# Editing a nanobody against a Microbacterium winged helix protein

The binder covers a surface built around a short helix near the target's C-terminus, flanked by aromatic side chains and a loop from nearer the N-terminus. The target is a winged helix DNA-binding domain-containing protein from Microbacterium, possibly one domain of it, and the binder is a 113-residue nanobody.

Target sequence: MNGTTWLSGANADSPRVSPVHRVRLAPAAARLWRVVAPDGRVIGHLQALGDGPSVRWVAKRFHVASRAFRELGEFWSADDAVQSLLFAR

Starting nanobody: DVQLQASGGGSVQAGGSLRLSCVASQNIVNINSMGWYRQVPGSQRERVALIGRGGAFYAGSVEGRFTISRDNAKNSIYLQMNNLKPEDSAVYYCRAFTRGEYWGQGTQVTVSS

Structure prediction before any mutation:
């Protein structure tokens, strides 16, 4: 059960995302995570820009038709970044 | 620790309008994420609208009809709901996400045909 992504993946540096969104954050690279739906499908990516209290979070979605990632925006909260991916569904 | 009080629900005919309010117990300038969710009995809460420092986002089913707004001086967010439809009937909850996740008690919206 996806219960604790809010305290984030493997360590304290992971993004804070509420379990209410029912996603898992899978590390893909330093400062980059796949946002994974309960069925295992990757619905987008979350990227951290900077660190500390000034960190920004970029939500990206892969568009099959254009074969490119599109940024949905920059957010001051990883939770908002994930929500933007879920709103765009 | 944030306490949220939602209000403004009621009964209205289809095509009508309502304005929901959510008052927070502390200065919302420091809250990076607030929003509205709704729930019909037997279903999970669904996202309706989000307001953060970067702007507002809406569920596709309400975009163009609902507007979320923020008044820091009143420690409040609002949801203006226009052109209401029966499928908008639900309990509406406000949410704040900061160090933790906080929910209001909800306010019932009932839209009749």

Numbering is sequential along each chain and follows no antibody scheme. All structures and outcomes are computed, and none has been confirmed by experiment. Each round edits the reference, the best design so far, and is compared with it.

## Round 1: p.Asn32Ala and p.Met34Lys

The binder is altered in CDR1 at Asn32, which grazes target Trp76, Ser77 and Asp80, and at Met34, which has no steady contact. Its predicted grip loosens. No reliable pose emerges, and the effects of the two edits cannot be separated.

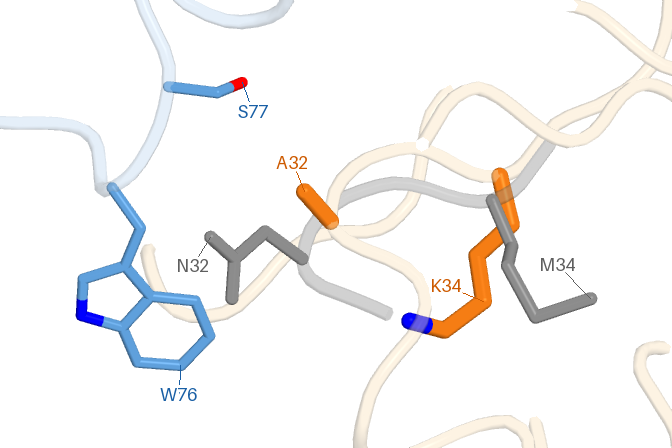
The p.Asn32Ala and p.Met34Lys edits near target Trp76 and Ser77, with old side chains gray, new ones orange and target residues blue. Only one of the repeated predictions is pictured each time, with dashes for its possible hydrogen bonds; the text follows the consensus of the predictions, so the two can differ.

## Round 2: p.Asn32Thr

The same lightly touching binder asparagine becomes threonine. With this edit in place, predicted binding falls sharply. The complex is too uncertain to interpret, although a β-branched side chain may fit this part of CDR1 poorly.

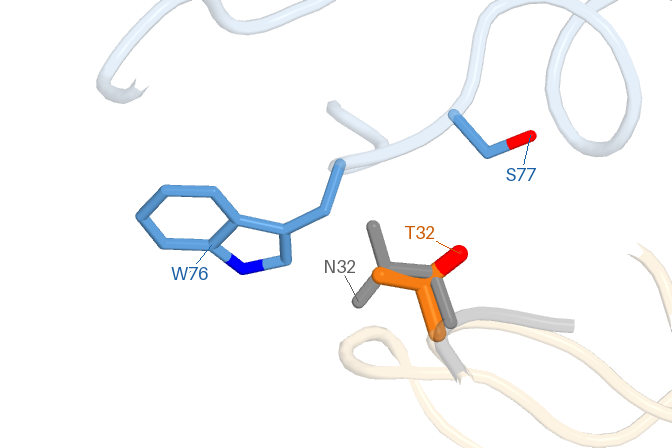
The p.Asn32Thr variant laid onto the earlier pose, with target Trp76 and Ser77.

## Round 3: p.Glu101Leu

Binder Glu101, in CDR3, hydrogen-bonds to target Ser18 and rests against Val20. The leucine variant has much lower modelled affinity than the reference. Its placement is unresolved, but a leucine side chain cannot accept a hydrogen bond, which probably matters here.

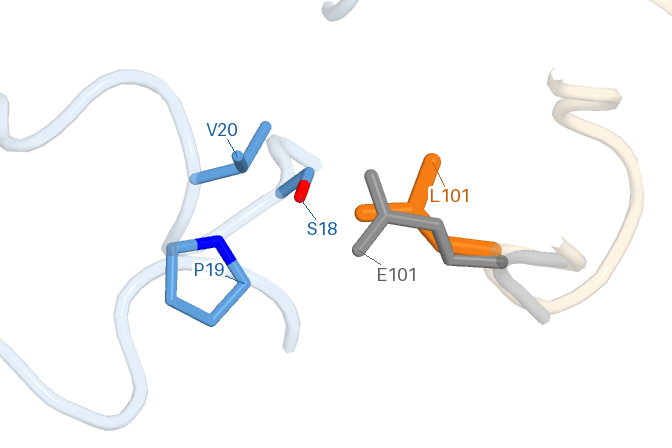
The p.Glu101Leu variant laid onto the earlier pose, with target Ser18, Pro19 and Val20.

## Round 4: p.Asn30Ser and p.Gly54Lys

Neither binder Asn30 in CDR1 nor Gly54 in CDR2 touches the target consistently. For the double variant, expected affinity is lower. No dependable pose results, and the contacts offer no explanation.

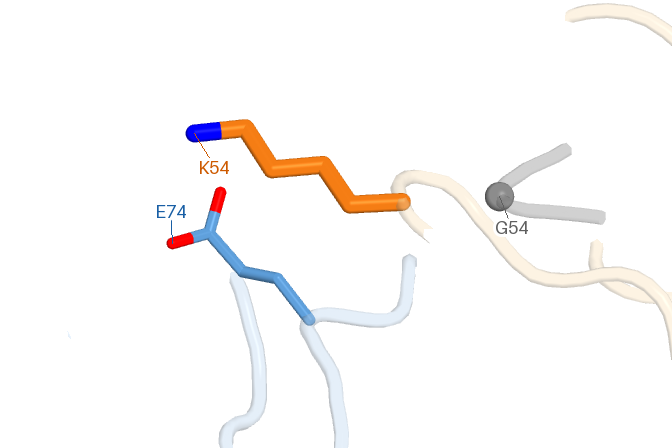
The p.Gly54Lys edit, with target Glu74.

## Round 5: p.Arg53Val

Binder Arg53, in CDR2, lies against target Trp76. Modelled with the target, the valine variant is seemingly a far weaker binder. Its pose is uncertain; plausibly, valine is too short to replace an arginine that can spread along the indole ring.

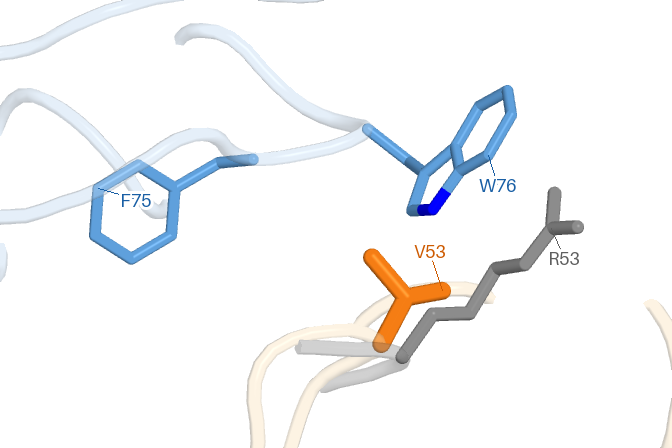
The p.Arg53Val variant laid onto the earlier pose, with target Phe75 and Trp76.

## Round 6: p.Phe97Leu

This edit replaces the binder's CDR3 phenylalanine, which nestles against target Arg16, Val17, Ser18 and Asp79. The computed grip loosens greatly. No convincing complex forms, suggesting that hydrophobicity alone cannot substitute for the broad, flat ring.

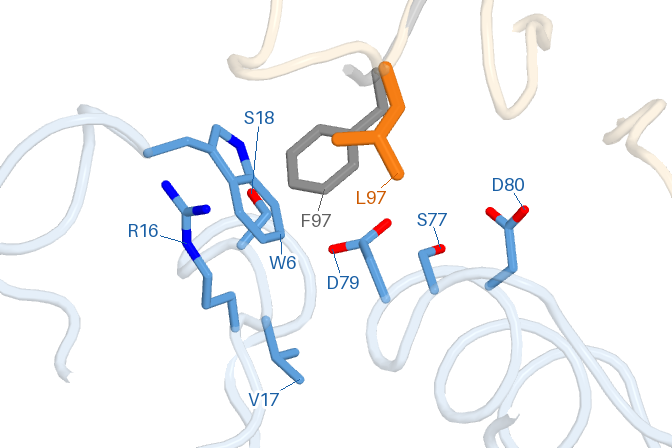
The p.Phe97Leu edit, with target residues including Arg16, Val17, Ser18 and Asp79.

## Round 7: p.Val29Ser and p.Gly54Lys

Binder Val29, in CDR1, lacks a steady target contact, as does Gly54. With both replaced, predicted binding falls. The pose is again unreliable. Lys54 is shared with round 4 and may disturb the CDR2 turn, but it is never tested alone.

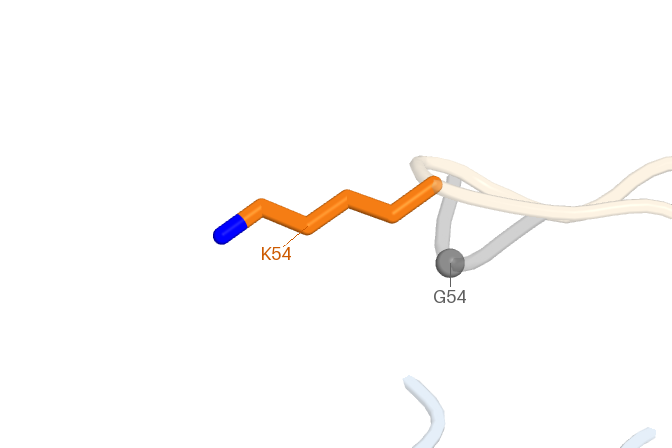
The p.Gly54Lys edit in the variant laid onto the earlier pose, with no target residue close enough to draw.

## Round 8: p.Met34Lys and p.Thr98Asp

Binder Met34 makes no lasting contact, while Thr98 in CDR3 just brushes target Arg16. The variant shows increased predicted affinity and becomes the reference.

Asp98 forms a salt bridge with Arg16, whereas Lys34 stays out of steady contact. Binder Ser33 gains a hydrogen bond to target Asp79, and binder Arg99 comes near the like-charged Arg16. Charge pairing is a plausible cause, though neither edit is isolated.

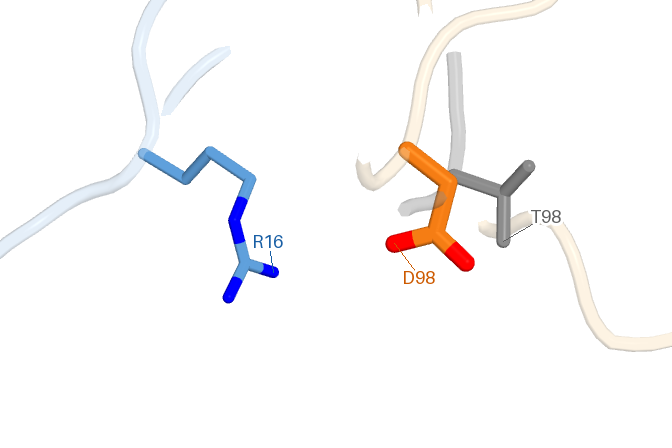
The p.Thr98Asp edit, with target Arg16.

## Round 9: p.Asn32Ala

In the new reference, binder Asn32 leans on target Trp76 and Ser77. With alanine there, expected affinity is lower. Ala32 only skims Ser77 and Asp80, although binder Ser33 gains a hydrogen bond to target Gln83. Lost packing may outweigh that bond in this background.

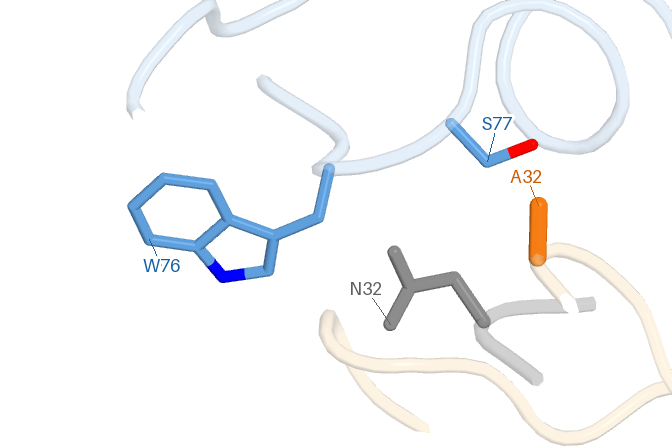
The p.Asn32Ala edit, with target Trp76 and Ser77.

## Round 10: p.Phe57Ile

Binder Phe57, in CDR2, sits against target Ser84 and Phe87. The isoleucine variant is seemingly a stronger binder in the model, and it is carried forward. Ile57 keeps both contacts and also reaches Phe75, while binder Ser33 gains the bond to target Gln83. A compact, branched side chain may fit better between the two target rings.

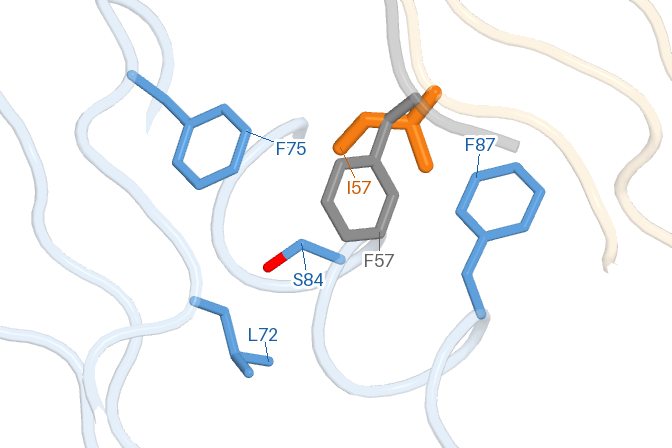
The p.Phe57Ile edit, with target Leu72, Phe75, Ser84 and Phe87.

## Round 11: p.Ser33Gly and p.Phe97Tyr

The binder is altered at Ser33, now hydrogen-bonded to target Asp79, Asp80 and Gln83, and at Phe97, which contacts Arg16 through Ser18 and Asp79. Its predicted grip becomes much looser.

Tyr97 preserves the packing and adds a hydrogen bond to the Ser18 backbone, but Gly33 retains only a backbone bond to Asp80. Loss of the serine hydroxyl is the likelier cause, although the tyrosine could contribute.

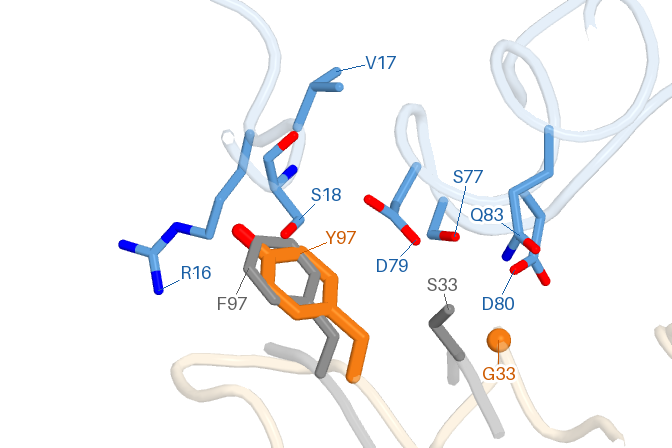
The p.Phe97Tyr and p.Ser33Gly edits, with target residues including Ser18, Asp79, Asp80 and Gln83.

## Round 12: p.Arg53Ala and p.Ala59Gln

Binder Arg53 covers target Trp76, and Ala59, also in CDR2, abuts Phe87. With both edits in place, computed binding falls steeply. No trustworthy pose remains. The result echoes round 5, but glutamine might also crowd Phe87.

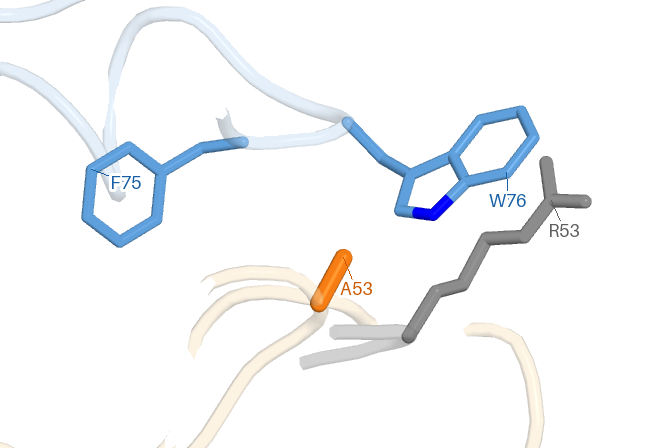
The p.Arg53Ala edit, with target Phe75 and Trp76.

## Round 13: p.Arg53Lys and p.Asp98Gln

Binder Arg53 still meets target Trp76, while Asp98 only grazes Arg16 in this reference. The variant's modelled affinity is greatly decreased. Its pose is unresolved. Lysine keeps the charge without the flat guanidinium group, and glutamine removes a negative charge, so either could be responsible.

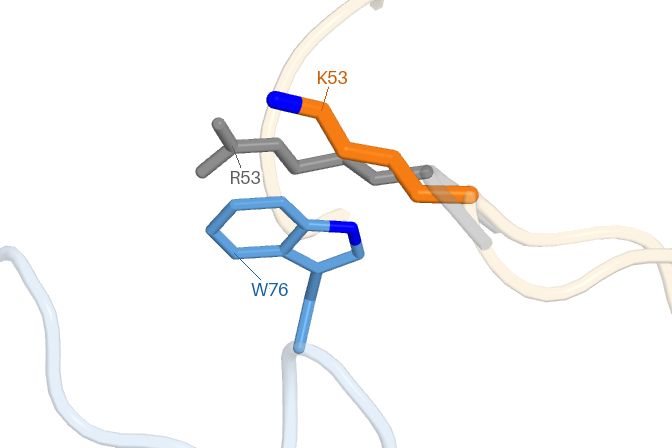
The p.Arg53Lys edit, with target Trp76.

## Round 14: p.Asn32Ala

Binder Asn32 now rests on target Trp76 alone. With alanine there, expected affinity is higher, and the variant becomes the reference.

Ala32 again only skims Ser77 and Asp80, and binder Ser33 gains packing against target Asp79. The background differs from round 9 only by Ile57, so the edit's value appears to depend on context. The contacts do not fully explain the reversal.

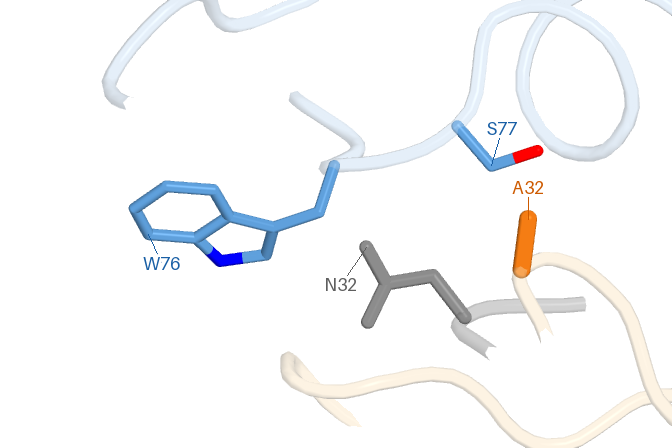
The p.Asn32Ala edit, with target Trp76 and Ser77.

## Round 15: p.Gly52Tyr

Binder Gly52, in CDR2, makes only faint contact with target Asp80. In the modelled complex, the tyrosine variant is seemingly a weaker binder. Tyr52 reaches target Phe75, but binder Arg47 loses its packing on Gln83, and binder Gly60 its backbone hydrogen bond with Ala88. The added bulk probably shifts the binder.

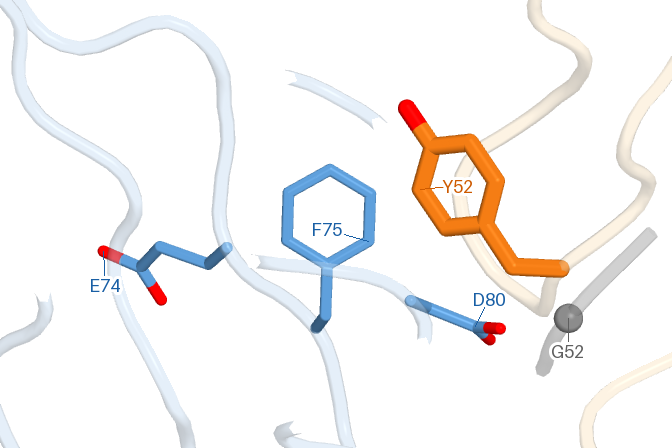
The p.Gly52Tyr edit, with target Glu74, Phe75 and Asp80.

## Round 16: p.Asp98Arg

This edit reverses the charge of binder Asp98, which lightly touches target Arg16. The predicted grip loosens greatly. No reliable pose is found, but repulsion is a reasonable inference, since Arg98 would join binder Arg99 near the positive Arg16.

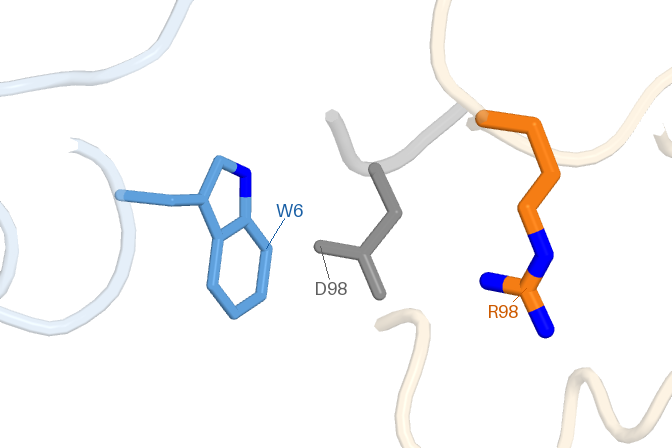
The p.Asp98Arg variant laid onto the earlier pose, with target Trp6.

## The resulting design

The best design is that of round 14, carrying p.Asn32Ala, p.Met34Lys, p.Phe57Ile and p.Thr98Asp. It is predicted to bind far better than the starting nanobody, with a confidently modelled interface.

Final nanobody: DVQLQASGGGSVQAGGSLRLSCVASQNIVNIASKGWYRQVPGSQRERVALIGRGGAIYAGSVEGRFTISRDNAKNSIYLQMNNLKPEDSAVYYCRAFDRGEYWGQGTQVTVSS

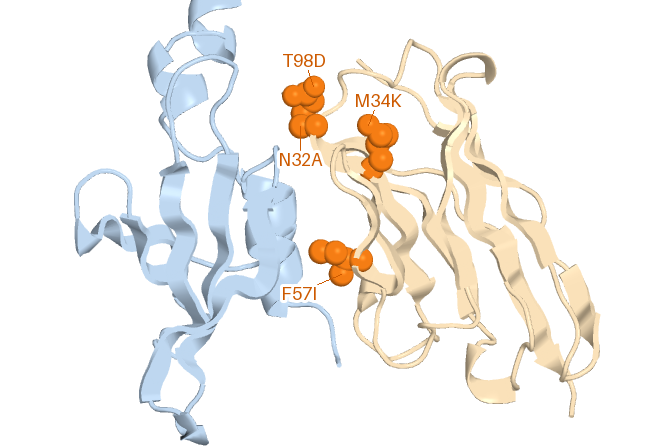
The whole final complex, with the target pale blue, the binder pale orange and side chains that differ from the start as orange spheres.

## What the target asks of a binder

At the target helix, the predictions favor polar partners: binder Ser33 bonds to Asp79, Asp80 and Gln83, with the untested Tyr37 and Arg95 engaging Gln83 and Asp79, respectively. Target Phe87 is covered by binder Arg47, Leu50 and Ile57, the last preferred over phenylalanine. Target Trp76 appears to need arginine at binder position 53.

Along the target segment from Arg16 to Val20, the predictions favor an aromatic ring at binder position 97, a hydrogen-bonding glutamate at 101 and probably an acid at 98. They disfavor positive charge at 98, bulk at 52, threonine at 32 and, less certainly, glycine at 33 and lysine at 54. Alanine at 32 is favored only in the background containing Ile57.